User: The target is the phosphocarrier protein of the PTS system from Anaerostipes: MQKRKIIIPNRSGIHIRTAAELANLCENFACKVKICWSGQEFDGRSIMELLHARIRQGDEIIVETDGEEEEKAADQIEECIGCWR

The starting binder is a nanobody, numbered sequentially along its chain: EVQLVESGGGVVQPGGSLRLSCAASGFTVSNSYLYWYRQAAGIERELIAAILQSDSTDYVDSVKGRFTISRDNSENTMYLQMNSLRAEDTGLYYCARFNDDSPDSEDDEGSLSWGQGTLVTVSS

The predicted pose of the binder on its target:
């Protein structure tokens, strides 16, 4: 299992565009992807869960990947989020 | 010129079914993130269903198990099958497509291209 702490960099945080990008990226991996925020867990493949989380700029999340290619998945997700504008 | 045209709305009794269509032009539905929103009178539009390029789907809890989003690539059309309709499902239904060039500071409505909507009325 991989755990990565990421601070959300972009002004709108997780909204319709970034939630869709993240969910679509997660479809490339066989491992489970969870987004942990404020003591709750959200499925990285679910646009609705990501949007309802209300995660905003500056919030610290933990991305957990667990399964095959979990390190590659964690690396790519961290890179994707770091490029959010 | 991206266009989205909704159709299939109408008046239906509670427990009934409707199938909405969203005819697309100026883009291909197979390569797009596509959404259905609905808007009750006096309320902001609510995202209710999404379909990703992978054909993975997601729904808001209030419609999960009753509504099915799908697409037909040969017809370049997206659909919303609505079953077990309730009075609270009454509203204008919009299909929407994600715009690649939206700035980060745009709200959800500014990030999407919209159709004009089709009215669904669920009444006894």
């Amino acid at each position: 299992m991989q755990k990565r702490k990421i601070i959300i960099p972009n002004r709108s945080g997780i909204h319709i565009r970034t939630a869709a990008e993240l969910a679509n990226l997660c479809e490339n991996f066989a491992c489970k992807v969870k987004i942990c925020w404020s003591g709750q867990e959200f499925d990285g493949r679910s646009i609705m869960e990501l949007l309802h989380a209300r995660i905003r700029q500056g919030d610290e999340i933990i991305v957990e990947t667990d399964g095959e290619e979990e390190e590659k998945a964690a690396d790519q997700i961290e890179e994707c989020i770091g490029c959010w504008r | 010129e991206v266009q989205l045209v909704e159709s299939g709305g109408g008046v239906v009794q509670p427990g009934g079914s409707l199938r909405l269509s969203c005819a697309a032009s100026g883009f291909t539905v197979s390569n797009s993130y596509l959404y259905w929103y609905r808007q009750a009178a006096g309320i902001e539009r609510e995202l209710i269903a999404a379909i990703l390029q992978s054909d993975s789907t997601d729904y808001v809890d209030s419609v999960k198990g009753r509504f099915t989003i799908s697409r037909d690539n040969s017809e370049n059309t997206m659909y919303l099958q609505m079953n077990s309709l309730r009075a609270e499902d009454t509203g204008l239904y919009y299909c929407a497509r994600f715009n690649d060039d939206s700035p980060d500071s745009e709200d959800d409505e500014g990030s999407l291209s919209w159709g004009q909507g089709t009215l669904v009325t669920v009444s006894s």

All structures and outcomes discussed here are computed predictions, not experimental measurements.

In the binder's CDR3, Asp104 forms a salt bridge with target Arg17 and rests against Arg85, while Ser105 grazes target Arg11 and Ser12. Evaluate how Asp104Ser with Ser105Gly affects this binder.

Model: It probably matches the starting design, which remains the working design. Ser104 hydrogen-bonds to the backbone of target Arg85, and the Gly105 backbone bonds to target Ser12. These new bonds may offset the lost salt bridge.

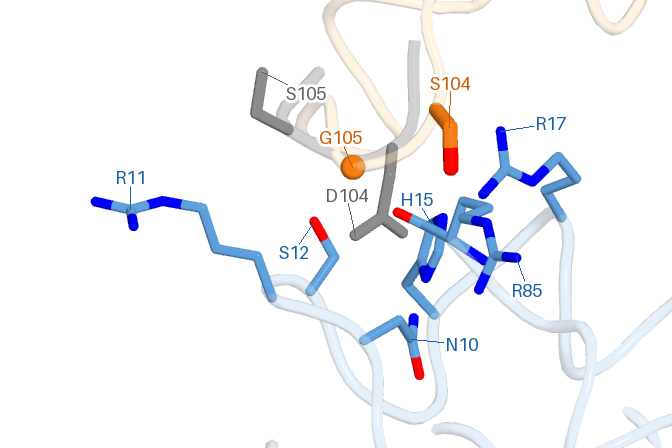
Asp104Ser and Ser105Gly near target Ser12, Arg17 and Arg85, with old side chains gray, new ones orange and target residues blue. Only one of the repeated predictions is pictured each time, with dashes for its possible hydrogen bonds; the discussion ignores those that don't recur across predictions.

User: Ser56 in CDR2 hydrogen-bonds to target Glu27, and Glu106 in CDR3 only brushes target Ser12. Would a Ser56Gly, Glu106Asp variant be preferred over the working design?

Model: Yes, it is predicted to bind better and becomes the working design. Asp106 forms a salt bridge with target Arg11 and a backbone hydrogen bond to Ser12. Gly56 gives up its bond, but binder Leu52 shifts from target Ile47 to Ala20 and Asn24, and binder Ser54 gains a backbone bond to Asn24. The shorter acid may suit Arg11, or glycine may let CDR2 settle differently; this trial cannot separate them.

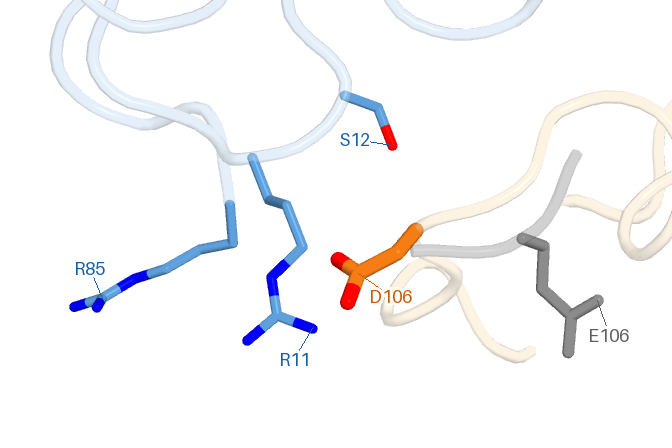
Glu106Asp beside target Arg11, Ser12 and Arg85.

User: In CDR2, Ser54 hydrogen-bonds to target Asn24 and lies against Glu27, while Asp55 has no lasting contact. Does Ser54Thr with Asp55Gly strengthen the binder's hold?

Model: No, predicted binding stays roughly where it was, and the working design stands. Thr54 keeps the side-chain and backbone bonds to Asn24 and adds some packing there, while Gly55 makes no steady contact. Threonine retains the hydroxyl, which probably lets it do serine's job.

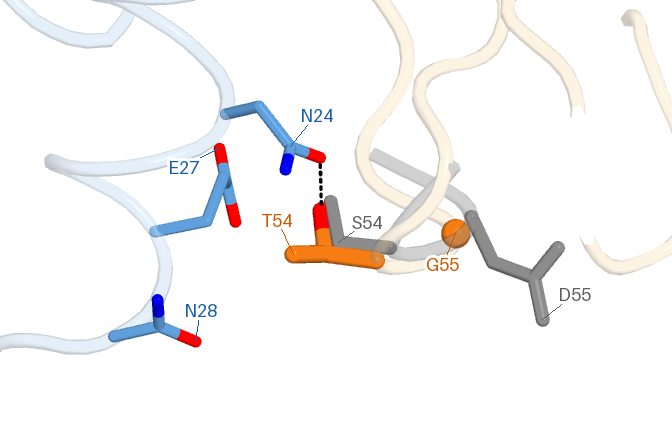
Ser54Thr and Asp55Gly near target Asn24, Glu27 and Asn28.

User: Ala50 in CDR2 sits against target Ile47, and Asp108 in CDR3 against target His15 and Ile16. Categorise Ala50Ile with Asp108Leu: affinity-enhancing, affinity-reducing or affinity-neutral.

Model: Strongly affinity-reducing in the prediction, so neither mutation is kept. Ile50 reaches target Ile16, Ile47, Met48 and Leu51, while Leu108 retains only His15. Elsewhere, binder Tyr33 loses its hydrogen bond to target Asn24, and binder Ser54 and Asp58 lose some packing. Extra bulk against this hydrophobic patch may displace neighbouring contacts, though removing the aspartate could also matter.

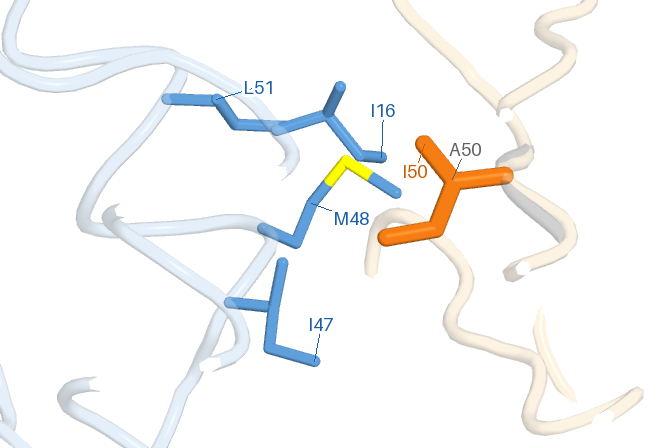
Ala50Ile against target Ile16, Ile47, Met48 and Leu51, with the old binder laid onto the new pose.

User: Asp58 in CDR2 hydrogen-bonds to target Ser46 and the backbone of Ile47 and Met48. Binder Asp106 pairs with target Arg11. Evaluate Asp58Tyr with Asp106Glu against the working design.

Model: It probably underperforms by a wide margin and is set aside. The variant has no reliably predicted placement on the target, so its contacts cannot be described. A small carboxylate suits a hydroxyl and adjacent backbone amides, an arrangement tyrosine probably cannot reproduce. Lengthening residue 106 may add to the cost.

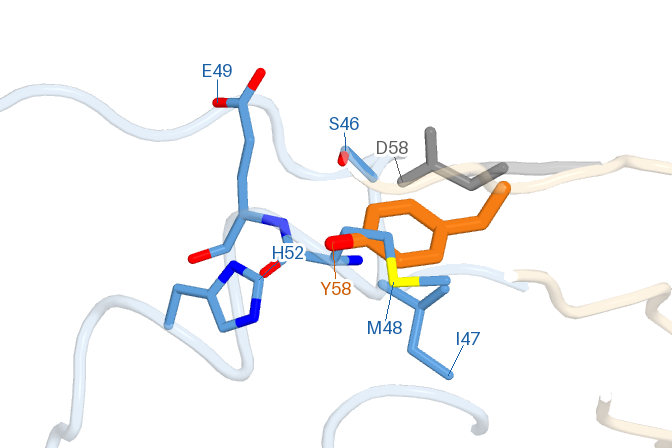
Asp58Tyr near target Ser46, Ile47 and Met48, with the variant laid onto the earlier design's pose.

User: Binder Ala50 touches target Ile47, and binder Asp108 touches target His15 and Ile16. Would Ala50Trp with Asp108Val be preferred for engaging the target?

Model: No, the working design is expected to bind far better and stays. No trustworthy pose emerges for the variant. Tryptophan may be too large for the space beside Ile47, and valine removes a polar group near His15, so either could be responsible.

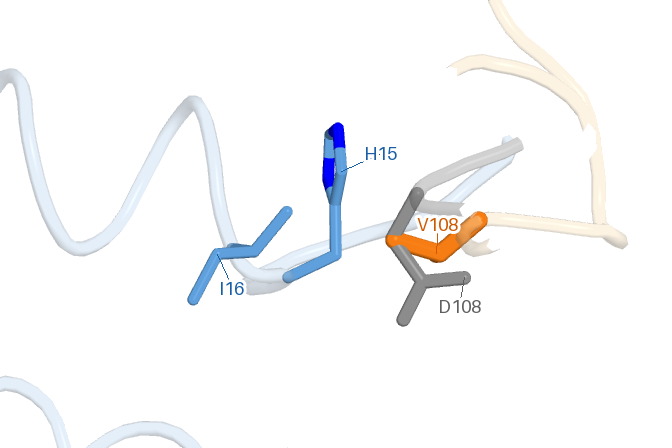
Asp108Val beside target His15 and Ile16.

User: Binder Gly56 hardly reaches target Glu27, while binder Asp106 engages target Arg11 and Ser12. Does Gly56His with Asp106Leu strengthen binding?

Model: No, modelled binding gets weaker, and the working design is unchanged. His56 hydrogen-bonds to target Glu27 and the backbone of Arg45, but Leu106 only skims Arg11 and Ser12. Leucine cannot pair with arginine's charge, and that loss may outweigh what histidine adds.

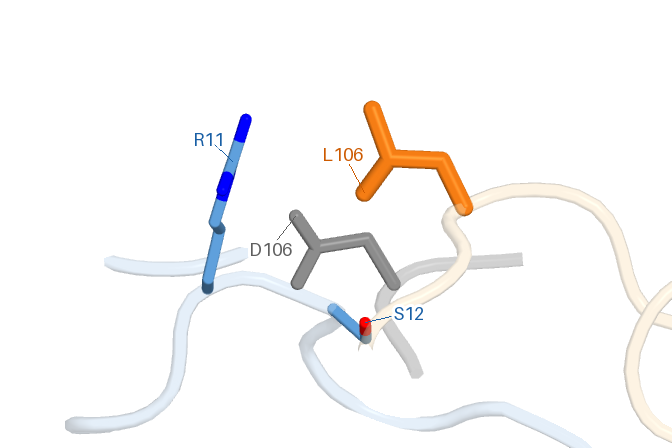
Asp106Leu near target Arg11 and Ser12, with the old binder laid onto the new pose.

User: Binder Asp58 bonds to the target's Ser46 to Met48 stretch, and Ser111 in CDR3 lightly touches target Ile16. How would you categorise the effect of Asp58Tyr with Ser111Val on affinity?

Model: It is predicted to be sharply affinity-reducing and is dropped. Again the binder cannot be placed with confidence. Seeing this with a different partner mutation points toward Asp58Tyr and the loss of the aspartate's hydrogen bonds.

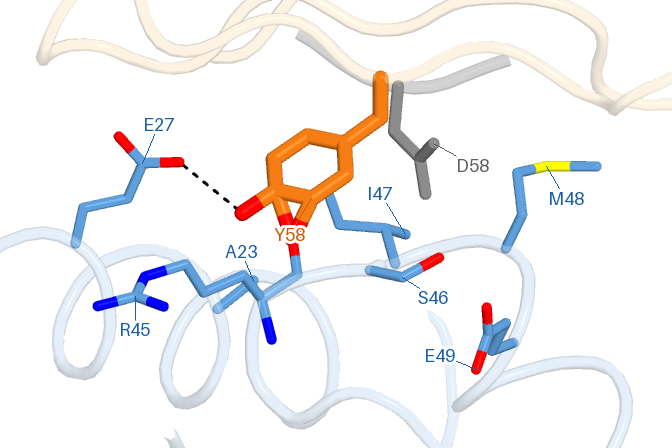
Asp58Tyr with target Arg45, Ser46, Ile47 and Met48.

User: Tyr33 in CDR1 lies against target Ala20 and Asn24 and hydrogen-bonds to the latter. Asp107 in CDR3 just grazes target Ser12. Evaluate how Tyr33Leu with Asp107Thr affects the binder.

Model: It probably falls far short of the working design, which is retained. Leu33 scarcely reaches Ala20, and Thr107 has no stable contact. Binder Leu52 also slips off Ala20 and Asn24, and binder Ser54 loses its backbone bond to Asn24. Leucine lacks tyrosine's reach and hydroxyl, which likely loosens the cluster on this target helix.

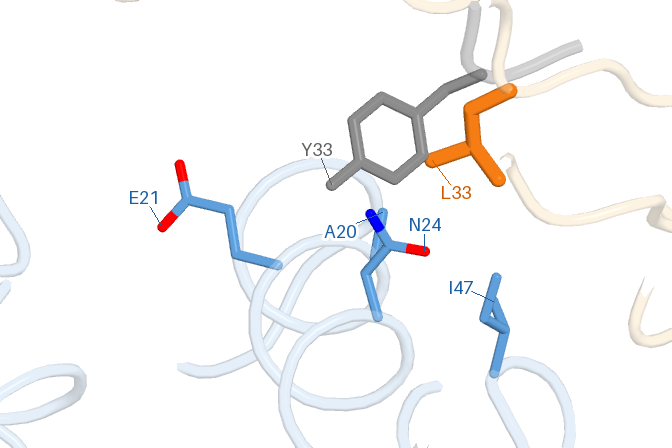
Tyr33Leu facing target Ala20, Glu21 and Asn24.

User: Binder Gly56 makes only slight contact with target Glu27, and binder Asp106 has its salt bridge to target Arg11. Would Gly56Arg with Asp106Tyr be preferred?

Model: No, the working design binds far better in the prediction and is kept. Arg56 forms a salt bridge with Glu27 but comes close to the positive charge of target Arg45. Tyr106 loses Arg11 and merely brushes target Ser12, while binder Ser54 trades its bonds to target Asn24 for bonding to Glu27. Repulsion, the missing acid and the rearranged CDR2 contacts could all contribute.

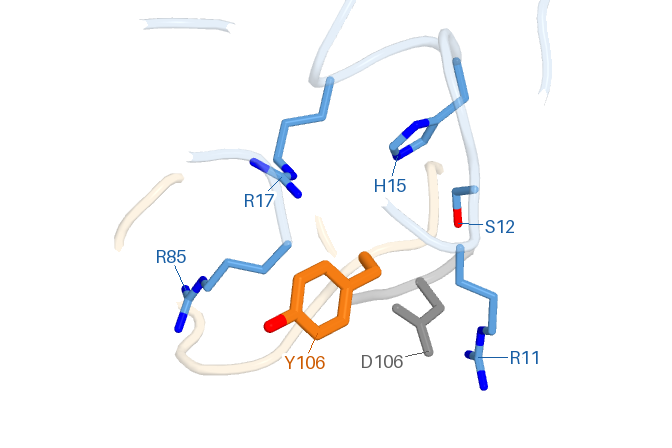
Asp106Tyr near target Arg11, Ser12 and His15.

User: Tyr35 in CDR1 nestles against target Ile16 and Ile47, and Phe98 in CDR3 against target Arg17. Does Tyr35Arg with Phe98Leu tighten the binder's hold?

Model: No, computed binding gets much weaker, so the pair is not adopted. Arg35 makes only glancing contact with target Ile16, Ala20 and Ile47, while Leu98 meets Ile16 and Arg17. Replacing an aromatic ring with a charge beside the isoleucines is a plausible cause, though this trial does not isolate it.

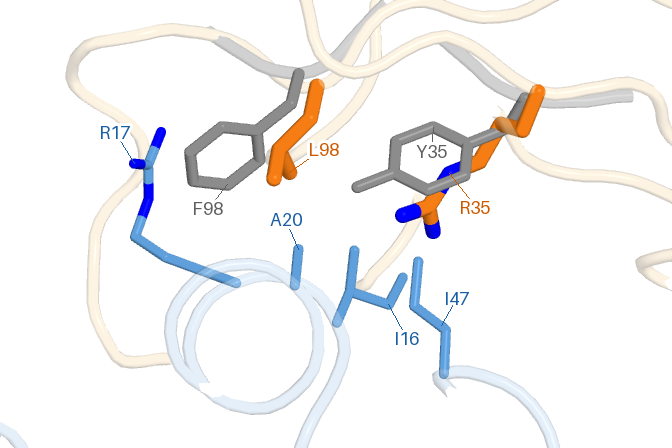
Phe98Leu and Tyr35Arg among target Ile16, Arg17, Ala20 and Ile47.

User: Binder Asp58 bonds to target Ser46, Ile47 and Met48, and binder Asp108 rests against target His15 and Ile16. Is Asp58Tyr with Asp108Ile affinity-enhancing, reducing or neutral?

Model: Heavily affinity-reducing, as modelled, so the working design stands. There is no dependable pose to inspect. Tyrosine at 58 again accompanies a large loss, as does a hydrophobic residue at 108, although the latter always comes with another suspect mutation.

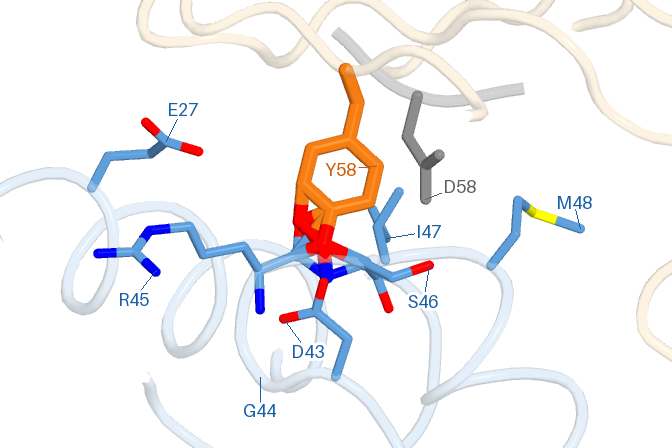
Asp58Tyr beside the target stretch from Asp43 to Met48.

User: Binder Phe98 leans on target Arg17, while Asp100, also in CDR3, has no persistent contact. Evaluate Phe98Leu with Asp100Glu against the working design.

Model: It probably outperforms it by a wide margin and becomes the working design. Leu98 still lies against Arg17, which Glu100 only just reaches. The clearest gain is at binder Asp104, which now hydrogen-bonds to target Asn10 and the backbone of Arg11 and Ser12. The pair may help CDR3 settle against that target loop, though neither mutation can take sole credit. This also suggests that Tyr35Arg was the liability when it accompanied Phe98Leu.

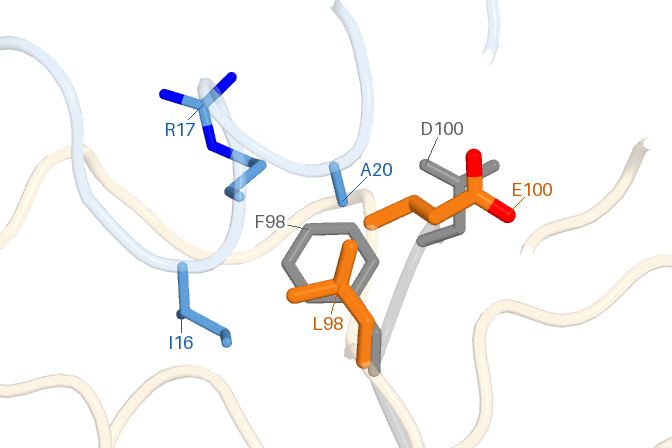
Phe98Leu and Asp100Glu near target Ile16, Arg17 and Ala20.

User: Gln53 in CDR2 bonds through its backbone to target Asn24, and Asn99 in CDR3 makes no steady contact. Would Gln53Lys with Asn99Asp be preferred?

Model: Yes, it is predicted to bind better, and both mutations enter the working design. Lys53 keeps the backbone bond, and Asp99 still has no lasting contact. Binder Asp104 gains a hydrogen bond to target His15, while binder Asp58 loses packing against target Ile47. The mutated residues' own contacts do not explain the gain, which may be indirect.

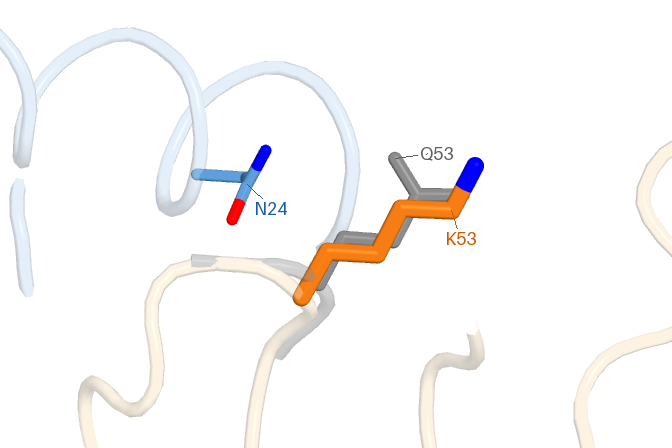
Gln53Lys beside target Asn24.

User: Binder Tyr33 covers target Ala20 and Asn24, bonding to the latter, and binder Ser111 grazes target Ile16. Does Tyr33Glu with Ser111Ile strengthen binding?

Model: No, binding is expected to weaken, and neither mutation is carried forward. Glu33 keeps the Ala20 contact and the hydrogen bond but no longer packs against Asn24. Ile111 brushes target Arg17. Binder Ser102 loses its backbone bond to Arg17, and binder Asp104 lets go of target Asn10. A hydrogen bond may not be enough without the ring, or the disturbance in CDR3 may be the cost.

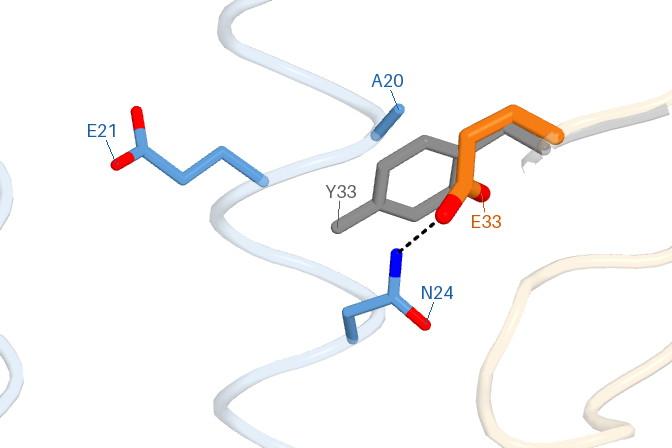
Tyr33Glu facing target Ala20, Glu21 and Asn24.

User: Binder Tyr33 meets target Ala20 and Asn24, and binder Asp58 bonds to target Ser46 and the Ile47 and Met48 backbone. Categorise Tyr33Glu with Asp58Asn by its effect on affinity.

Model: Strongly affinity-reducing in the prediction, so the working design stays. Glu33 behaves as before. Asn58 bonds to the backbone of target Arg45 and Ile47, losing the bonds to Ser46 and Met48. Binder Lys53 and Asp104 also lose their bonds to target Asn24 and His15, respectively. The drop exceeds that of the previous trial, suggesting that even a similarly sized amide substitutes poorly for the carboxylate at 58.

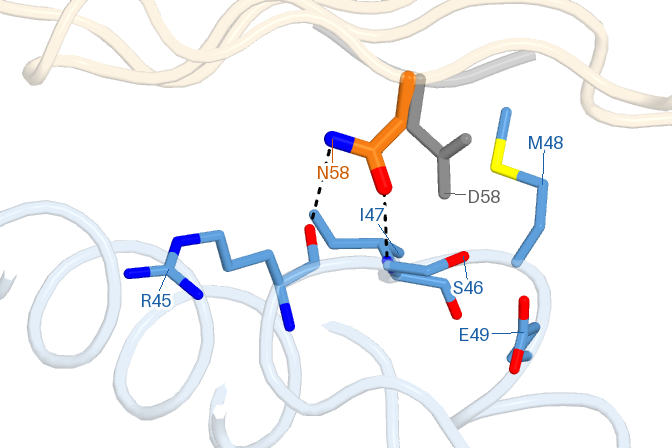
Asp58Asn near target Arg45, Ser46, Ile47 and Met48.

User: Which design is best overall, and what does this target want from a binder?

Model: The best carries Gln53Lys, Ser56Gly, Phe98Leu, Asn99Asp, Asp100Glu and Glu106Asp: EVQLVESGGGVVQPGGSLRLSCAASGFTVSNSYLYWYRQAAGIERELIAAILKSDGTDYVDSVKGRFTISRDNSENTMYLQMNSLRAEDTGLYYCARLDEDSPDSDDDEGSLSWGQGTLVTVSS

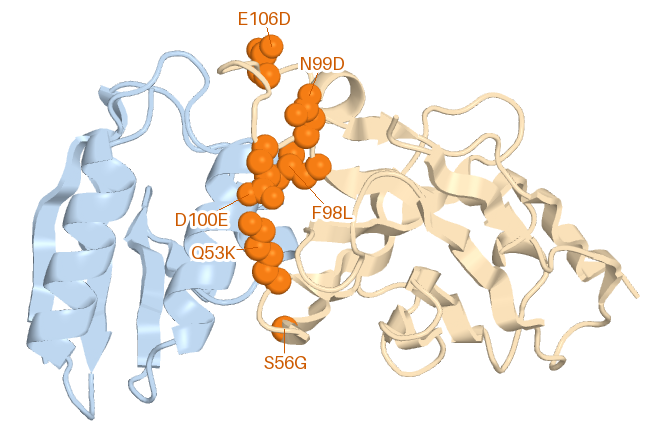
The whole final complex, with the target pale blue, the binder pale orange and side chains that differ from the start as orange spheres.

This design is predicted to bind far better than the start, with a confidently modelled interface. Because mutations come in pairs, preferences at single positions are inferences.

The predictions favor aspartate at binder position 58, bonding to target Ser46 and the neighbouring backbone. They favor tyrosine at 33 against target Ala20 and Asn24, tyrosine at 35 against target Ile16 and Ile47, and a small residue at 50. Serine or threonine at 54 supplies a hydroxyl for target Asn24.

In CDR3, they favor Leu98 against target Arg17 within an acidic loop. Binder Asp104 bonds to target Asn10, His15 and the backbone of Arg11 and Ser12, and binder Asp108 to the backbone of target Ile16. Aspartate also fares best at 106, although in the final model it keeps only its backbone bond to target Ser12.

The predictions disfavor bulk at binder positions 50 and 58, losing the acid at 58 or the rings at 33 and 35, and hydrophobic replacements at 106 or 108. New contacts at one position seem to help little when established hydrogen bonds are lost elsewhere.